Nanobody variants against the MAM domain of rabbit zonadhesin

A glutamate on a strand of the rabbit zonadhesin MAM domain faced the CDR3 loop of a nanobody, in a site that also offered arginines and exposed hydrophobic side chains. All structures and changes in binding described here came from computation, not from measurement.

Target sequence: PQCVFEDAAHPFCDWLQASEDGGRWAWTDKDMLAQERSLMRESPHTGHHYIYLEADKFSRPGQSVRLVSRPFCAPGDVCVEFSYHMYGLGEGTTLQFLLGSPAGSTPVSLWNRVGSQSPDWLNASVTIPSGHQQPMQLVFEAIRGSNTAFVVAMSFILINHGTCHV

Starting nanobody: QVQLVETGGGLVQPGGSLRLSCTASGFSVKDNHMNWVRQAPGKGLEWLSSILGGTDVTLYADSVKGRFTISRDNAKNTLYLQMNSLQPDDTAVYFCAKRNLQPNGRYSYYWGQGTQVTVSS

Computed backbone of the complex, before any changes:
Amino acid sequence: PQCVFEDAAHPFCDWLQASEDGGRWAWTDKDMLAQERSLMRESPHTGHHYIYLEADKFSRPGQSVRLVSRPFCAPGDVCVEFSYHMYGLGEGTTLQFLLGSPAGSTPVSLWNRVGSQSPDWLNASVTIPSGHQQPMQLVFEAIRGSNTAFVVAMSFILINHGTCHV
Amino acid sequence: QVQLVETGGGLVQPGGSLRLSCTASGFSVKDNHMNWVRQAPGKGLEWLSSILGGTDVTLYADSVKGRFTISRDNAKNTLYLQMNSLQPDDTAVYFCAKRNLQPNGRYSYYWGQGTQVTVSS
Repeated sequence: PQCVFEDAAHPFCDWLQASEDGGRWAWTDKDMLAQERSLMRESPHTGHHYIYLEADKFSRPGQSVRLVSRPFCAPGDVCVEFSYHMYGLGEGTTLQFLLGSPAGSTPVSLWNRVGSQSPDWLNASVTIPSGHQQPMQLVFEAIRGSNTAFVVAMSFILINHGTCHV
Repeated sequence: QVQLVETGGGLVQPGGSLRLSCTASGFSVKDNHMNWVRQAPGKGLEWLSSILGGTDVTLYADSVKGRFTISRDNAKNTLYLQMNSLQPDDTAVYFCAKRNLQPNGRYSYYWGQGTQVTVSS
């Protein structure tokens, strides 16, 4: 279920969105970002595109959108690597990485960041140990904070067998 | 099976304080996006506050920011709303609500029965 967000025909690859309200992940070319107040720098991945939260389309703080992978099975540990950018003024703006399943149990939060992190793109890696209920679904949830002068963005999601190198 | 039970409502004078409780069963409040919502007589639902699952992030509507505080006790699986500086406009039935955001993209909410708060001289 990897995605580097570069295919204009399938900008989110096979990932699906679920939004509480009008907010959503939007796909953009870095060169088309003239109106953004973000101090964005080049993604660690060398692509020209990324996805970002359209936070101004939510009617209130705390509303969110999820990006959900197709279900998949993994017999061993899985390393999930991703890049993210979180910068601006919105207190409480949150990005979460969760592990879910098609069976509908409550997804388990494996990683999160709250508030402004860096003017630069950052990387994260998360090991999902073997033993979780199969099949699995990966979930990235972006949550609007106190105001919308805040950028939440992602430029890739990579998935490999085995533990992450830490 | 999800259940939410609100308690702690009552009659209070303007300027007073009240703490509402919402005891949850069938899920963990620690892991879920929990909300307080109210409905004044003859009016629609008004979102007041959220506490985000998996974090300690709290968010508030402008109308209650600085006066209300959402919190939870994970050991008791209970959500709280501390309400200070209450005014007659705060008179309403107060509900706690659990957002259910399923992996297939479907949204639903589980609601409690509500607890009445009346602010009157």

That glutamate, target Glu20, met Arg99, Tyr107 and Tyr109 of the binder's CDR3. Elsewhere, CDR2 lay against target Val114 and Ile143, and the binder's framework Trp47 rested on target Arg60 and Pro61. Each variant was built on and compared with the best design so far, called the template.

The first variant was V57I/L101F. Binder Val57 in CDR2 had rested on target Gly92 and Val114, while binder Leu101 in CDR3 had touched target Ala18 and Arg66, with a backbone hydrogen bond to the latter. The pair was expected to reduce affinity. No reliable binding geometry emerged, so this variant alone could not implicate either edit.

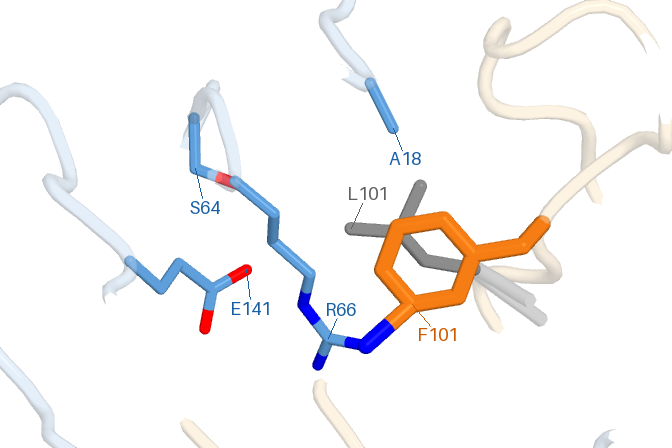
L101F near target Ala18, Ser64, Arg66 and Glu141, with the old side chain gray, the new one orange and target residues blue. The close-ups each come from a single predicted structure, whose polar contacts are dashed; some don't hold up in repeat predictions, and the text doesn't count them.

S50G/L52W changed the binder's CDR2, where Ser50 had grazed target Arg60 and Leu52 had lain against target Ile143. These edits were expected to hurt, and the nanobody could not be placed with confidence. Tryptophan may have been too bulky, or glycine may have loosened the fold.

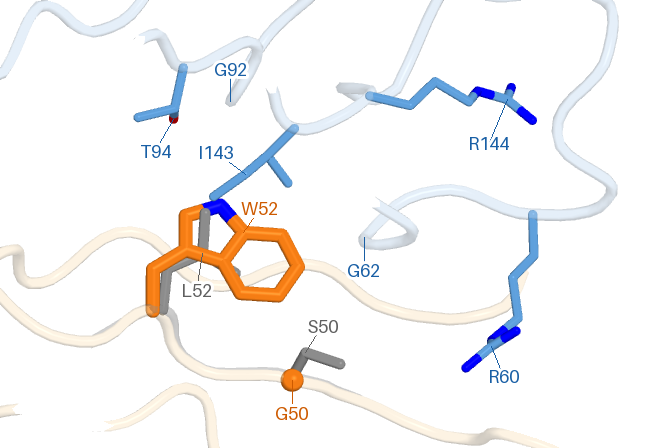
S50G/L52W near target Arg60, Thr94 and Ile143.

In D31S/Y109H, the binder gave up CDR1 Asp31, which had brushed target Thr106, and Tyr109, which had hydrogen-bonded to target Glu20. Affinity was expected to fall. The modelled complex was too uncertain to show why, although the tyrosine had held the more definite contact.

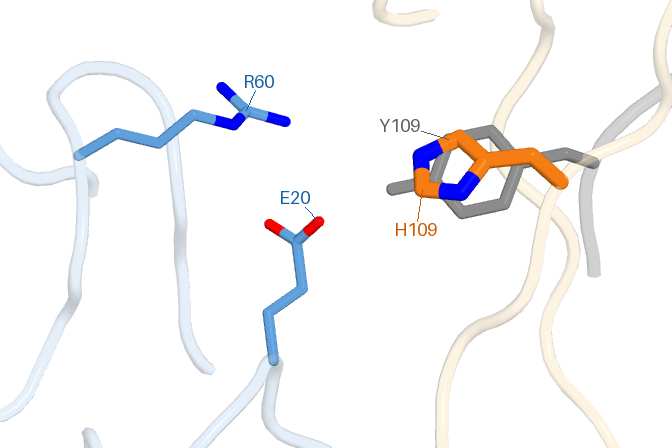
Y109H beside target Glu20 and Arg60.

R99Y/Y107R exchanged residue types within CDR3. Binder Arg99 had formed salt bridges with target Glu20 and Glu141 and a hydrogen bond with Ser64. Binder Tyr107 had covered target Ala18 through Glu20 and bonded to the Glu20 backbone. The exchange was expected to hurt binding. It gave no dependable pose, and either the lost salt bridges or the relocated charge could have been responsible.

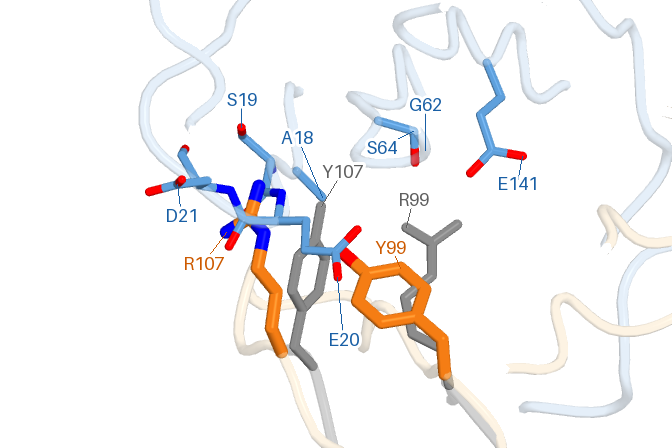
R99Y/Y107R laid onto the template's pose, near target Ala18, Glu20, Ser64 and Glu141.

Y109R changed only the binder tyrosine at position 109, a hydrogen-bond partner of target Glu20. This edit was expected to reduce affinity, leaving the starting design as the template. No trustworthy structure resulted. Arginine can pair with glutamate, but target Arg60 also lay nearby and may have repelled it.

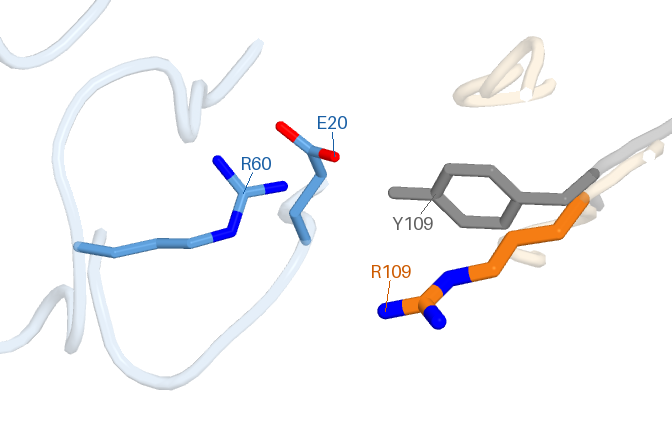
Y109R beside target Glu20 and Arg60.

G54N/L101F replaced binder Gly54 in CDR2, which had lightly touched target Gln96, Ser109 and Asn112, together with the leucine on target Ala18 and Arg66. The combination was expected to enhance affinity greatly and became the template. Binder Asn54 lay against target Ser109 and made a backbone hydrogen bond to Asn112, while binder Phe101 kept the leucine's packing partners without its hydrogen bond. Binder His33 traded contact with target Gly62 for a hydrogen bond to Glu141, and binder Gly53 and Thr55 lost contacts. Fuller coverage of the target's strands may have helped, but neither edit was tested alone.

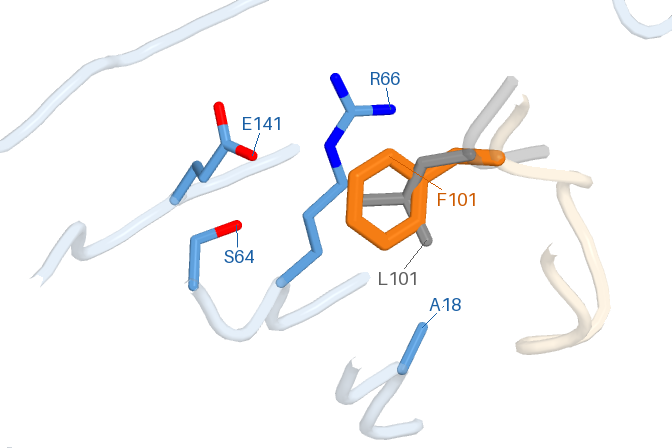
L101F among target Ala18, Ser64, Arg66 and Glu141.

R99H/G105N altered the binder arginine that bridged target Glu20 and Glu141, and a CDR3 glycine that skimmed target Gln17 and Ala18. Affinity was expected to stay about the same, and the template was kept. Binder His99 touched and hydrogen-bonded to target Glu20, and binder Asn105 rested on target Ala18. The salt bridges therefore seemed replaceable, at least with these new contacts present.

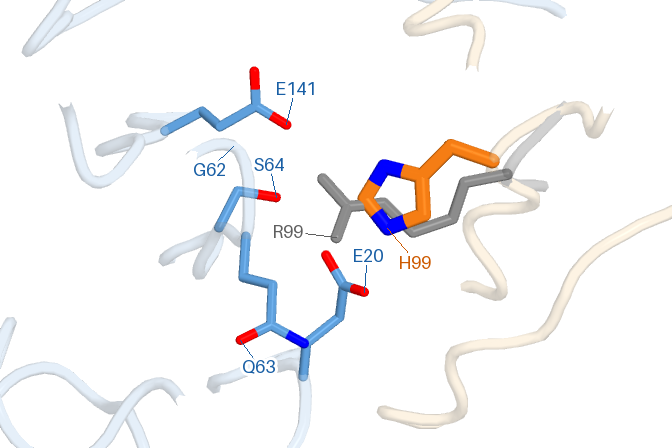
R99H near target Glu20, Ser64 and Glu141.

L59V/Y107T shortened two binder side chains: Leu59 of CDR2, which had touched target Pro61 and Gly145, and Tyr107, which had lain over target Ser19 and Glu20. A large reduction in affinity was expected, and no convincing pose was found. The shorter, branched residues may have failed to reach their partners, though their effects could not be separated.

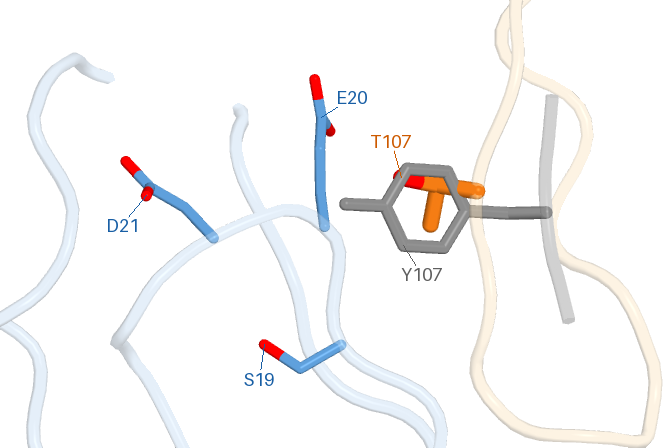
Y107T laid onto the template's pose, beside target Ser19, Glu20 and Asp21.

Y109E put an acid in place of binder Tyr109, which in this template hydrogen-bonded to target Glu20 and Arg60. The edit was expected to help and was carried forward. Binder Glu109 made no stable contact, so direct bonding did not explain the gain. Nearby, binder Tyr107 gained a hydrogen bond to target Glu20, while binder Arg99 lost its bridge to target Glu141, bonded to the Gly62 backbone and approached Arg60. A negative charge may have suited the neighbouring arginines, consistent with the result for Y109R.

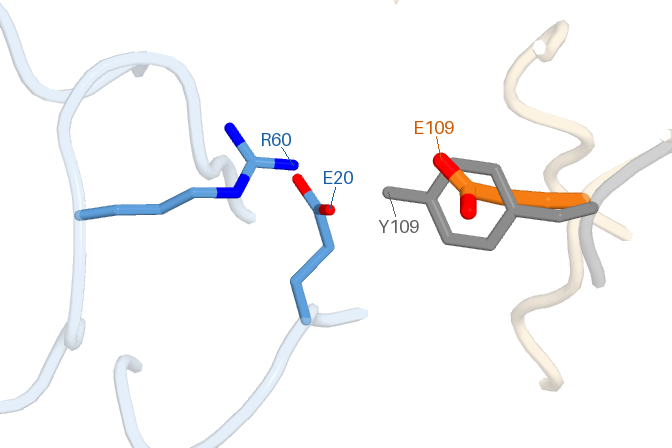
Y109E beside target Glu20 and Arg60.

V57I added a single carbon to the binder valine that sat on target Gly92 and Val114. It was expected to reduce affinity sharply. Binder Ile57 retained only target Val114, and binder Leu59 lost target Gly145. This suggested a close fit with little spare room, which may also have accounted for the earlier V57I/L101F result.

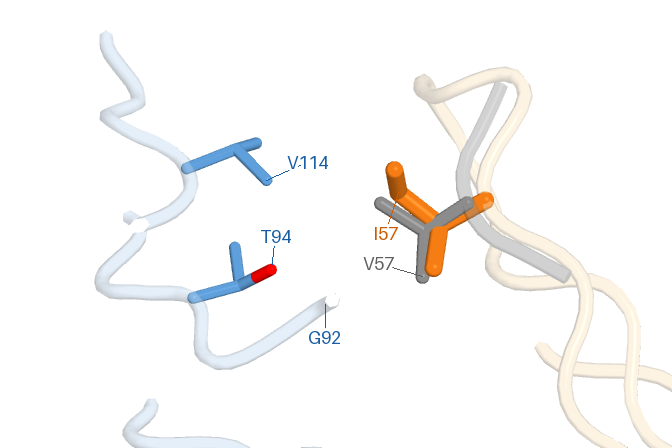
V57I near target Gly92, Thr94 and Val114.

Y107K replaced the binder tyrosine that lay against and hydrogen-bonded to target Glu20. The change was expected to hurt considerably. Lysine still touched the glutamate, but made neither that hydrogen bond nor a salt bridge. Its positive charge may also have been unwelcome near target Arg66.

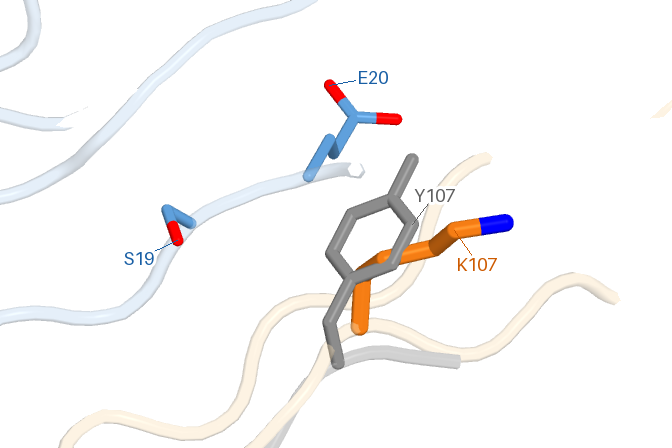
Y107K beside target Ser19 and Glu20.

F101D placed a carboxylate where the binder's aromatic ring had met target Ala18 and Arg66. Reduced affinity was expected. Binder Asp101 formed a salt bridge and a backbone hydrogen bond with target Arg66, but the ring's packing disappeared, as did the hydrogen bonds from binder His33 to target Glu141 and from binder Asn54 to target Asn112. The new ion pair apparently could not repay those losses.

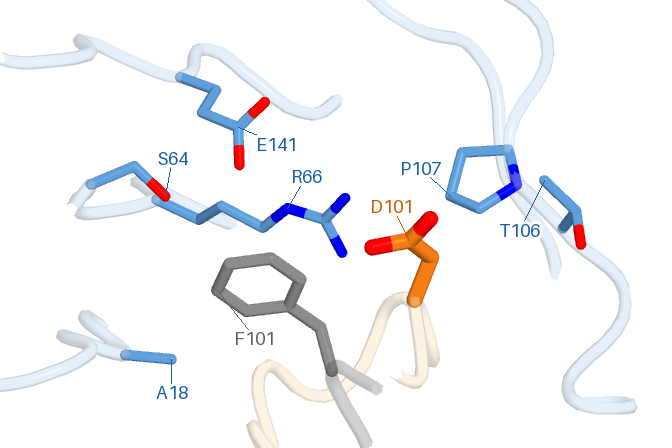
F101D near target Ala18, Arg66, Pro107 and Glu141.

P103L/Y107D edited the binder's CDR3 at Pro103, which had touched target Pro102, and at the tyrosine bonded to target Glu20. Together the edits were expected to enhance affinity, and this variant became the template. Binder Leu103 reached target Ser101 and Gln137, and binder Asp107 formed a salt bridge with target Arg66 despite lying against the like-charged Glu20. Binder Phe101 gained contact with target Pro107, and binder Arg99 regained its bridge to target Glu141, though it now lay near Arg66. Unlike F101D, this variant paired an acid with target Arg66 while keeping the ring, a plausible advantage, although the leucine could equally have supplied the gain.

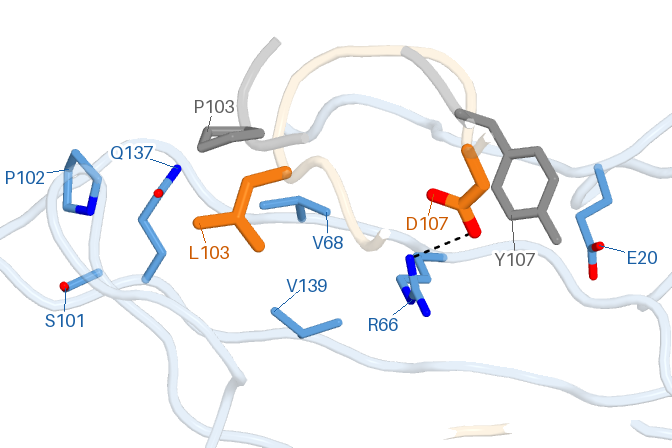
P103L/Y107D near target Glu20, Arg66, Ser101, Pro102 and Gln137.

N54L substituted a nonpolar residue of similar size for binder Asn54, which had touched target Ser109 and made a backbone hydrogen bond to Asn112. Affinity was expected to drop steeply. Leucine preserved the packing but not the bond, suggesting that asparagine helped hold CDR2 in a suitable shape.

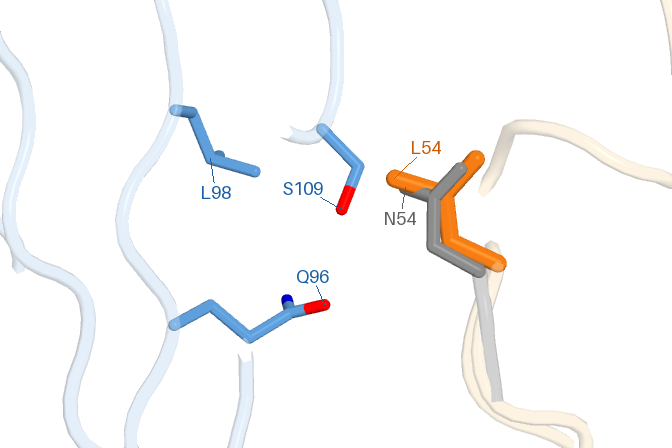
N54L near target Gln96, Leu98 and Ser109.

D56G/N104F changed binder Asp56 in CDR2, which had no lasting target contact, and binder Asn104 in CDR3, which had grazed target Leu16 and Gln137. The pair was expected to hurt. Neither new residue engaged the target steadily. Binder Thr55 gained packing, but binder Asn54, Arg99 and Leu103 lost their links to target Asn112, Glu141 and Ser101, respectively, perhaps through changes in loop shape.

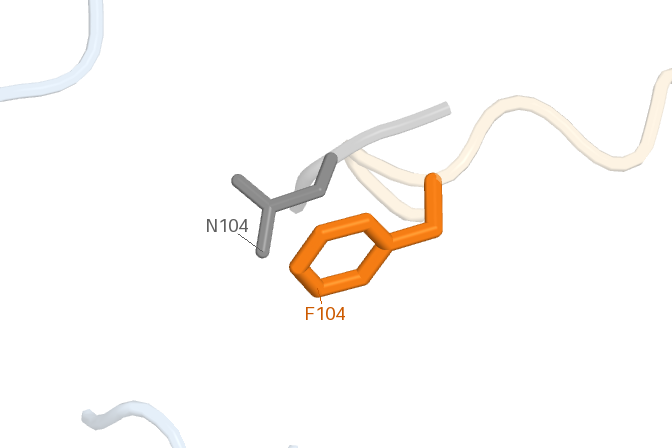
N104F with the old binder laid onto the new pose and no target residue near enough to be drawn.

The best design overall carried G54N/L101F/P103L/Y107D/Y109E. It was expected to bind far better than the start, and in its confidently modelled interface binder Glu109 formed a salt bridge with target Arg60.

Final nanobody: QVQLVETGGGLVQPGGSLRLSCTASGFSVKDNHMNWVRQAPGKGLEWLSSILGNTDVTLYADSVKGRFTISRDNAKNTLYLQMNSLQPDDTAVYFCAKRNFQLNGRDSEYWGQGTQVTVSS

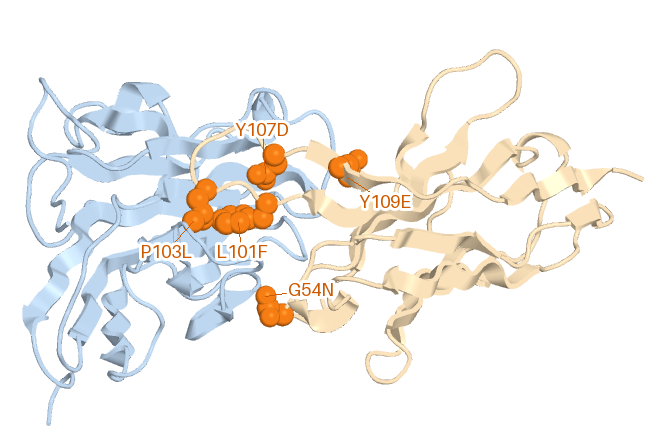
The whole final complex, with the target pale blue, the binder pale orange and side chains that differ from the start as orange spheres.

Against this target, the predictions favored a binder with a closely fitted hydrophobic surface of Trp47, Leu52, Val57 and Leu59, supported by hydrogen bonds from His33 and Asn54. In CDR3 they favored a partner for target Glu20 at position 99 (arginine, or possibly histidine), phenylalanine at 101, leucine at 103 together with aspartate at 107, and glutamate at 109, with the acids facing target Arg66 and Arg60. They disfavored extra bulk at binder position 57, leucine at 54 and an acid in place of the ring at 101. They also disfavored positive charge at binder positions 107 and 109, however inviting the target's Glu20 appeared.